User: What is the target?

Reply: It is a phosphopantetheine-binding protein, or possibly one domain of it.

User: Here is its sequence: MTADRVRAIWCREFQRDDISVDDDFFALGGQSLVMVRIQGAYIEELGVEVPMDQMFLNPTVASISAYIESQAATTAP

The starting minibinder is: SRMEFEKFLKKLRKAARKQDEAAVKDVLNEILAFGEKNAKSPKALDYIKVALNFFFMQVVAIKDMPKKKREAQQDLALKNFAEEVGSLL

Backbone model:
Amino acid sequence: MTADRVRAIWCREFQRDDISVDDDFFALGGQSLVMVRIQGAYIEELGVEVPMDQMFLNPTVASISAYIESQAATTAP
Amino acid sequence: SRMEFEKFLKKLRKAARKQDEAAVKDVLNEILAFGEKNAKSPKALDYIKVALNFFFMQVVAIKDMPKKKREAQQDLALKNFAEEVGSLL
């Protein structure tokens, strides 16, 4: 669910269709401008502002999706 | 020149390996000065500045990773930085 949405964002911003949940942003050749666009997409599409240090610490689709899910759980009324 | 840029990249790698944040910042400032003279355009210089800050933020964020993982991430960061900035010179 979250991972599928994150993977779709990465596929769009990297312009590829072969990204898996275990792929690492930096190993895919991720550059500063791509990360800024992905961060913006998390805000616009998932409603979550993900700090950039967390993107560095959680560099795979799977790991950043788990972080995003943890933030949604902590903000529930 | 390309040869000068590669010398800065070697210095940057050594500084990152030492976890010497001041040395990393000093080398990034040398690259900024190099970019001020050699960037393809004023817009390219703006993007170089973004890449410089991005690299520093990554070095700081990963400083407490286990050594093997940290060094692998530093190498990826340097490779991606070199490609991005090199394309703007």

Where does it sit?

Reply: Binder helices 3 and 4 cover a hydrophobic patch including target Phe26, Met52 and Phe56, and the neighboring stretch from Gly29 to Leu33. All structures and binding changes here are computed, not measured.

User: Classify the predicted effect of Met57Arg on affinity: enhancing, neutral or detrimental?

Reply: Strongly enhancing, in the prediction. In helix 3, methionine lies against target Met52 and Phe56. Arginine touches Phe26 and Phe56 and hydrogen-bonds to the Phe56 backbone, which methionine's side chain cannot do. That bond may help, although the whole pose also shifts. This becomes the working design.

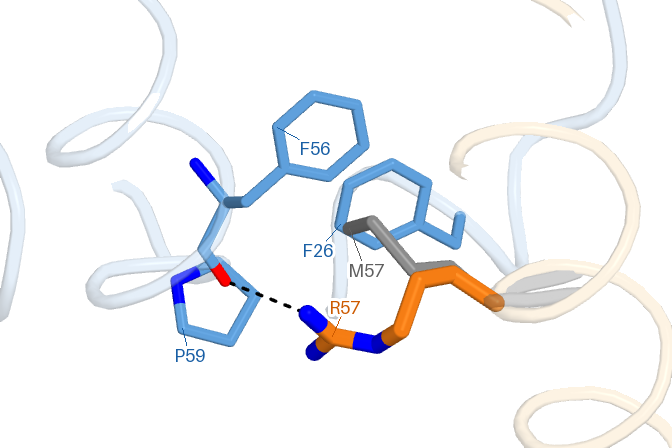
Met57Arg near target Phe26 and Phe56, with the old binder overlaid on the new pose (old side chain gray, new orange, target blue). Here and below, any dashes link polar atoms that lie close in one sampled model; the text counts only contacts that most of the models share.

User: Should Phe54Val with Gln58Glu bind worse than the working design?

Reply: Yes, it is predicted to bind far worse, with no reliable pose. In helix 3, Phe54 spreads across target Phe25, Phe26 and Met35, while Gln58 touches Phe26. Less bulk or a charge beside that ring could be responsible.

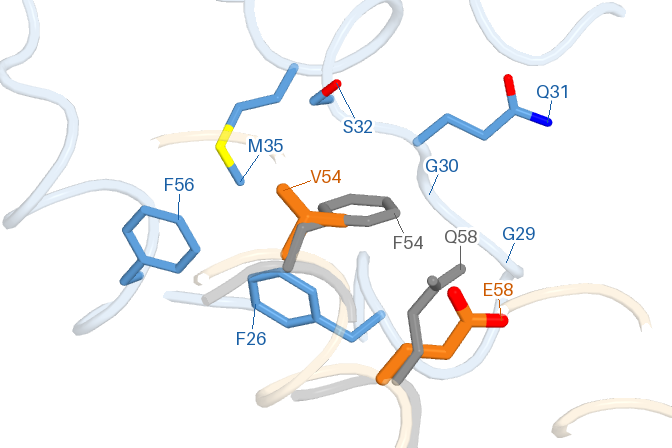
Phe54Val and Gln58Glu near target Phe26, Ser32 and Met35.

User: Would I regret ordering Asn80Lys?

Reply: Probably; predicted binding gets worse. Lysine keeps this helix 4 position's contact with target Gln31 but loses asparagine's hydrogen bond to the Gly30 backbone, which likely suits a short amide.

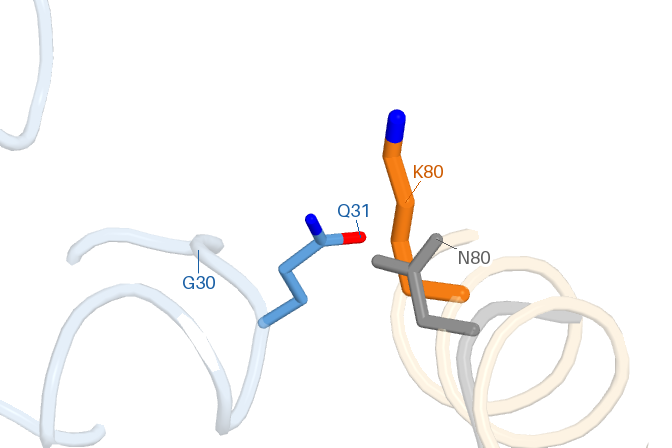
Asn80Lys beside target Gly30 and Gln31.

User: Does Phe54Leu with Glu84Asn tend to improve or spoil binding?

Reply: It spoils predicted binding badly, leaving the placement uncertain. Glu84, in helix 4, hydrogen-bonds to target Ser32 and the backbone of Ser32 and Leu33. Shorter, uncharged asparagine may not manage that, though Phe54's ring is also gone.

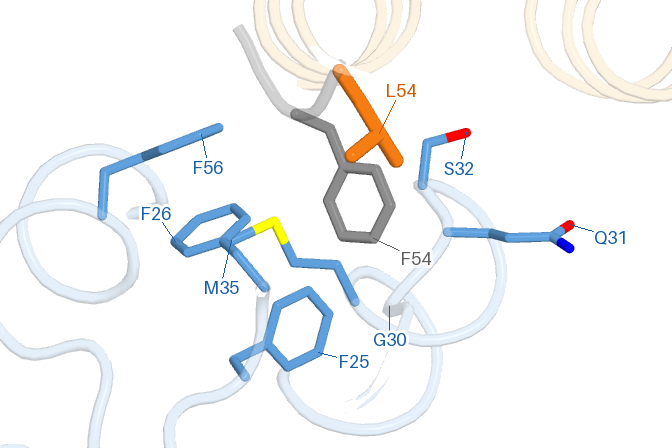
Phe54Leu near target Phe25, Phe26 and Met35.

User: True or false: Arg57Gln with Asp64Asn changes binding very little.

Reply: False; modelled binding deteriorates sharply. Glutamine still touches target Phe56 but loses the backbone hydrogen bond and Phe26, and the pose shifts. Binder loop residue 64 has no lasting contact either way, making position 57 the likelier cause.

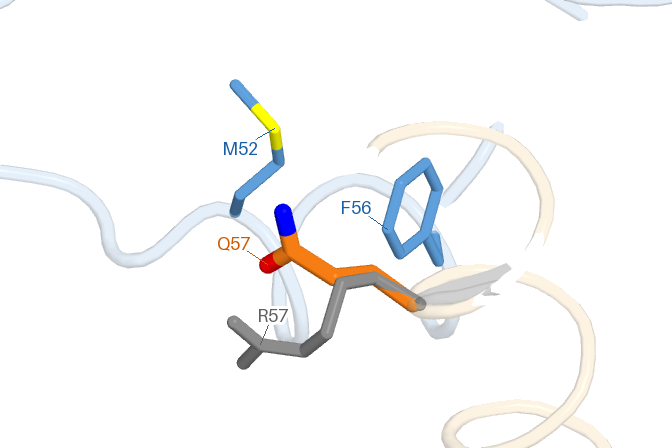
Arg57Gln near target Met52 and Phe56, with the old binder overlaid on the new pose.

User: Is Arg57Tyr with Ala61Glu tolerated without loss of affinity?

Reply: No, predicted affinity falls steeply, and no dependable pose emerges. Ala61, in helix 3, fits against target Phe26 and Ala27, where glutamate may be too large. Losing arginine's hydrogen bond could also matter.

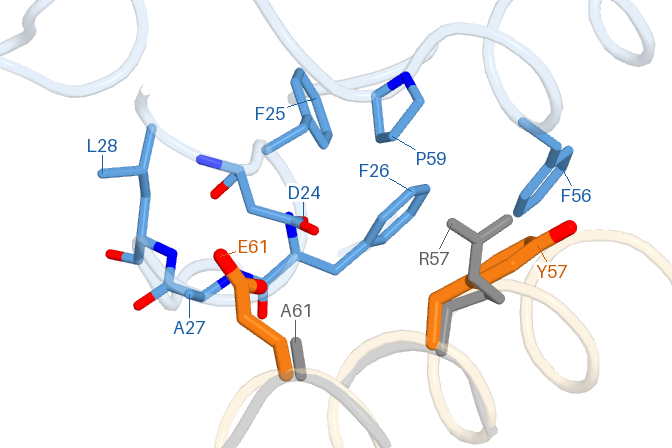
Arg57Tyr and Ala61Glu near target Phe26, Ala27 and Phe56, overlaid on the earlier pose.

User: How would you classify Ile62Leu with Glu84Pro?

Reply: As highly detrimental in the model, which cannot place it convincingly. Ile62, in helix 3, has no stable target contact, so I suspect proline, which removes Glu84's hydrogen-bonding group and can distort helix 4.

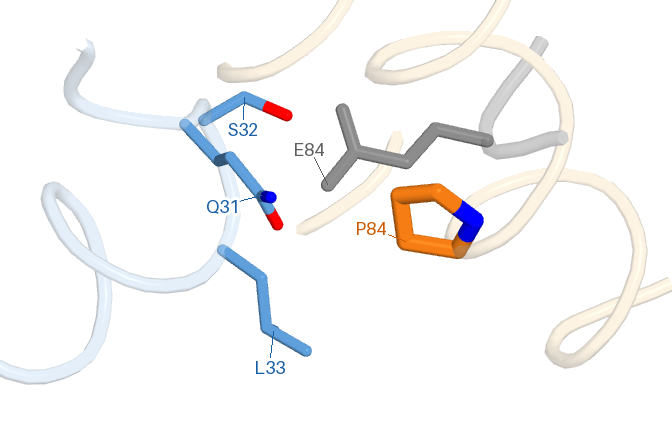
Glu84Pro near target Gln31, Ser32 and Leu33.

User: Should Ala33Thr bind worse than the working design?

Reply: No, its predicted binding is about the same. Neither side chain at this helix 2 position holds contact with the target. The working design keeps alanine.

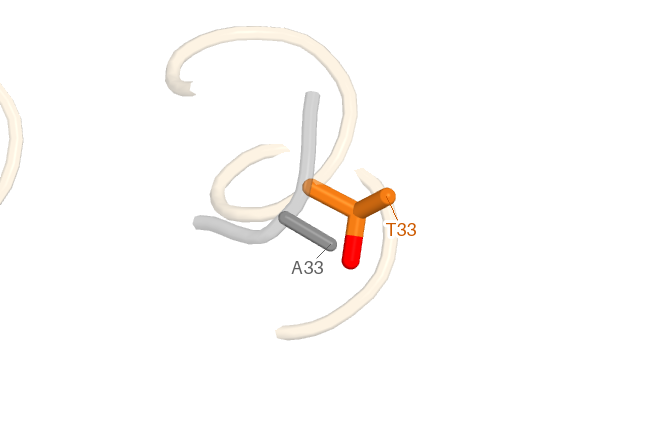
Ala33Thr, with no target residue close enough to show.

User: Is Tyr47Asp with Ile62Thr something I'd regret ordering?

Reply: No, it improves computed binding, and both substitutions join the working design. Neither helix 3 position had a steady contact; now Asp47 meets target Leu33, and Thr62 grazes Phe56 and Leu57. The pose shifts, bringing binder Phe54 onto target Met52 and Phe56. A similar shift accompanies the Arg57Gln variant, so these contacts don't fully explain the gain.

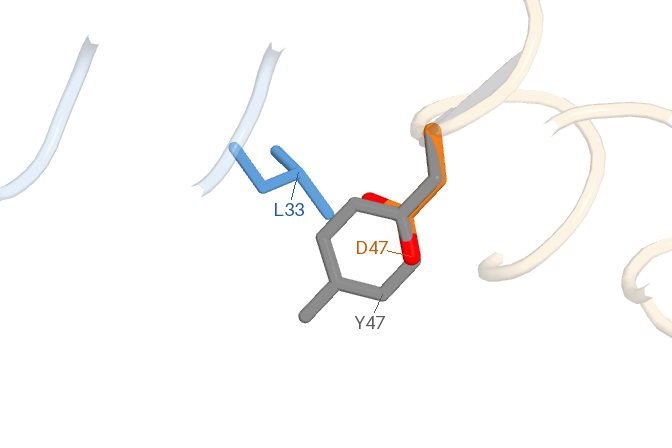
Tyr47Asp beside target Leu33, with the old binder overlaid on the new pose.

User: Does Asn80Leu with Glu84Tyr improve or spoil binding?

Reply: It is expected to spoil it severely, and no trustworthy pose remains. Asn80 now hydrogen-bonds to the target's Phe26 and Gly30 backbone, and Glu84 to Ser32 and Leu33. Leucine cannot make such bonds, and tyrosine probably substitutes poorly for a carboxylate.

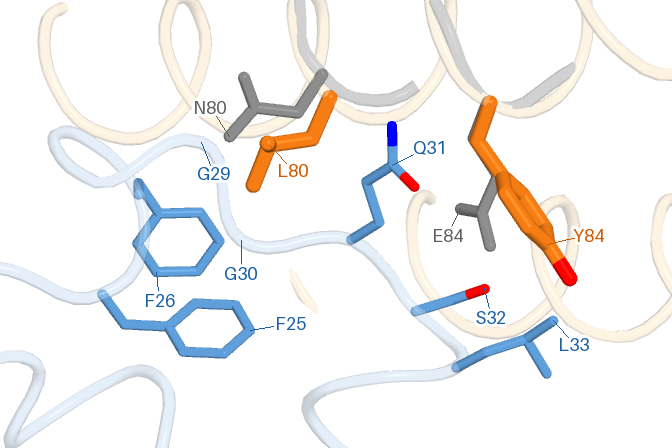
Asn80Leu and Glu84Tyr along target Gly29 to Leu33, overlaid on the earlier pose.

User: True or false: Arg57Ala with Ala61Gln makes little difference.

Reply: False; predicted binding is much weaker, with the pose unresolved. In the working design, Arg57 now forms a salt bridge with target Asp53, and Ala61 nestles against Asp53 and Phe56. Removing the bridge, crowding that spot, or both could explain it.

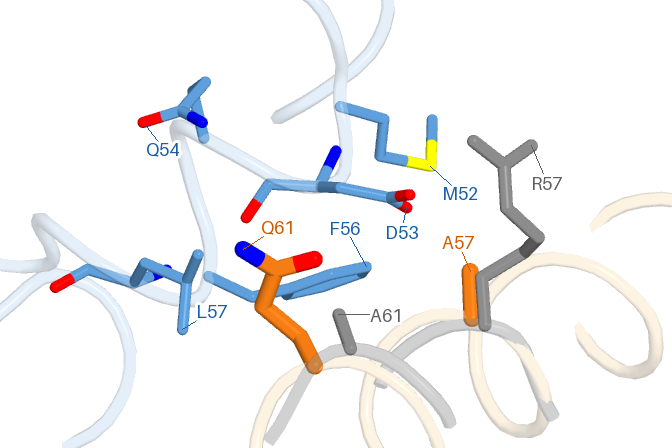
Arg57Ala and Ala61Gln near target Asp53 and Phe56, overlaid on the earlier pose.

User: Is Phe34Leu with Gln58Phe tolerated?

Reply: Yes, and predicted affinity even improves, so both enter the working design. Gln58 touches target Phe56, whereas phenylalanine reaches Phe26 too, plausibly a better match for these aromatic rings. Binder Arg57 also gains Met52, and Gln73 trades other contacts for a hydrogen bond to target Asp24. Position 34, in helix 2, stays off the interface, but an indirect contribution is possible.

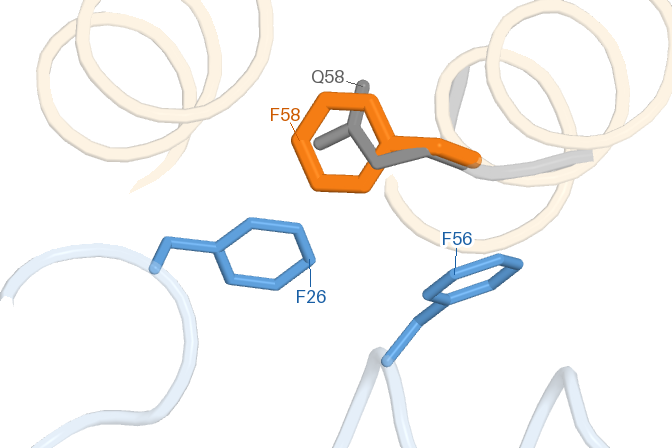
Gln58Phe beside target Phe26 and Phe56.

User: Is Arg57Tyr with Asn80Leu enhancing, neutral or detrimental?

Reply: Very detrimental, by prediction. Tyrosine loses the salt bridge to target Asp53 and only brushes Phe56. Leucine lies along the target's glycine loop without asparagine's backbone hydrogen bonds, suggesting that packing alone is insufficient there.

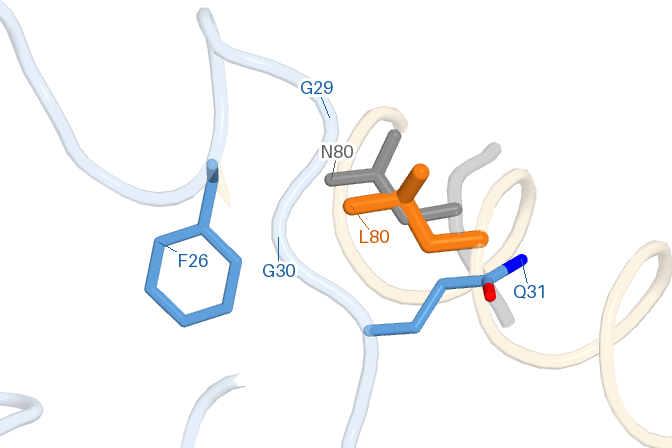
Asn80Leu against target Phe26 and Gly29 to Gln31.

User: Should Phe54Val with Arg57Leu bind worse than the working design?

Reply: No, about the same in the model, and neither is carried forward. Valine keeps target Ser32, Met52 and Phe56 but loses Phe26 and Met35. Leucine keeps Phe56 but loses Met52 and the salt bridge. The contacts don't explain this tolerance; perhaps binder Phe58 now compensates.

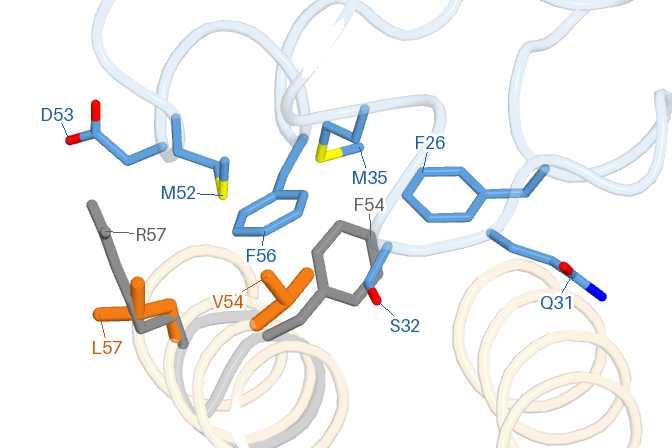
Phe54Val and Arg57Leu near target Met52, Asp53 and Phe56.

User: Would I regret Ala61Tyr with Leu76Ile?

Reply: Probably; predicted binding gets far worse. Tyrosine keeps alanine's contacts and adds a hydrogen bond to target Asp53, yet binder Met65 loses target Leu57. In helix 4, isoleucine keeps Phe26 but loses Ala27. Either extra bulk or altered branching may disturb the fit.

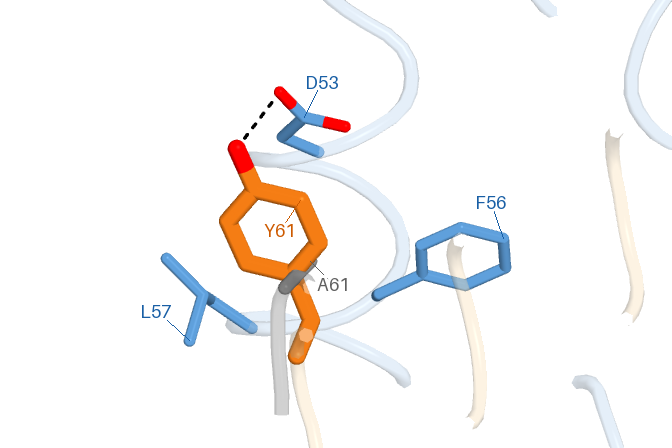
Ala61Tyr near target Asp53, Phe56 and Leu57.

User: Does Thr62Gln with Glu84Ser tend to improve or spoil binding?

Reply: It spoils modelled binding heavily, with no credible pose. Thr62 only skims target Phe56 and Leu57, so the likelier cause is serine being too short to reproduce Glu84's hydrogen bonds to Ser32 and Leu33.

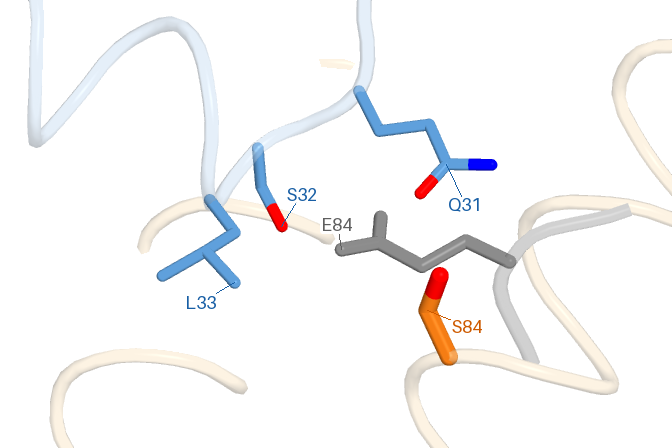
Glu84Ser near target Gln31, Ser32 and Leu33.

User: Which design comes out best, and what does this target want?

Reply: The best carries Phe34Leu, Tyr47Asp, Met57Arg, Gln58Phe and Ile62Thr. It has a confidently modelled interface and is predicted to bind far better than the start.

Its sequence is: SRMEFEKFLKKLRKAARKQDEAAVKDVLNEILALGEKNAKSPKALDDIKVALNFFFRFVVATKDMPKKKREAQQDLALKNFAEEVGSLL

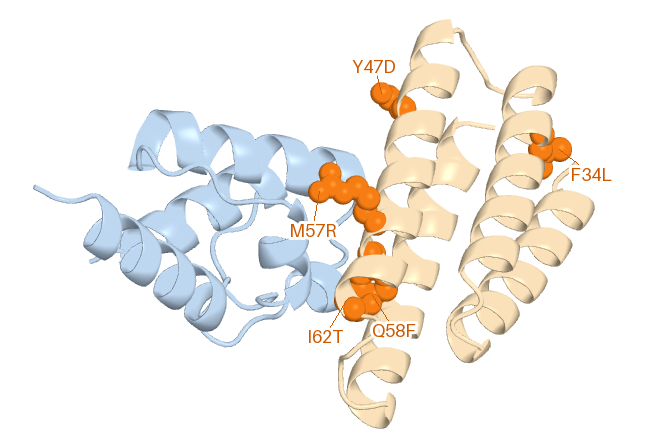
The final complex, with the target pale blue, the binder pale orange and the changed side chains as orange spheres.

The predictions favor hydrophobic cover for target Phe26, Met52 and Phe56, supplied by binder Phe54 and Phe58, with Leu76 against target Phe26 and Ala27. They favor arginine at binder position 57, combining packing with a salt bridge to target Asp53, although leucine there with valine at 54 is tolerated in the design containing Phe58.

They also favor a small residue at binder position 61, and polar partners for the target backbone: Asn80 for Phe26 and Gly30, and Glu84 for Ser32 and Leu33. Avoid enlarging Ala61 or replacing Asn80 or Glu84. Every such variant is predicted to bind worse, though only Asn80Lys isolates the effect.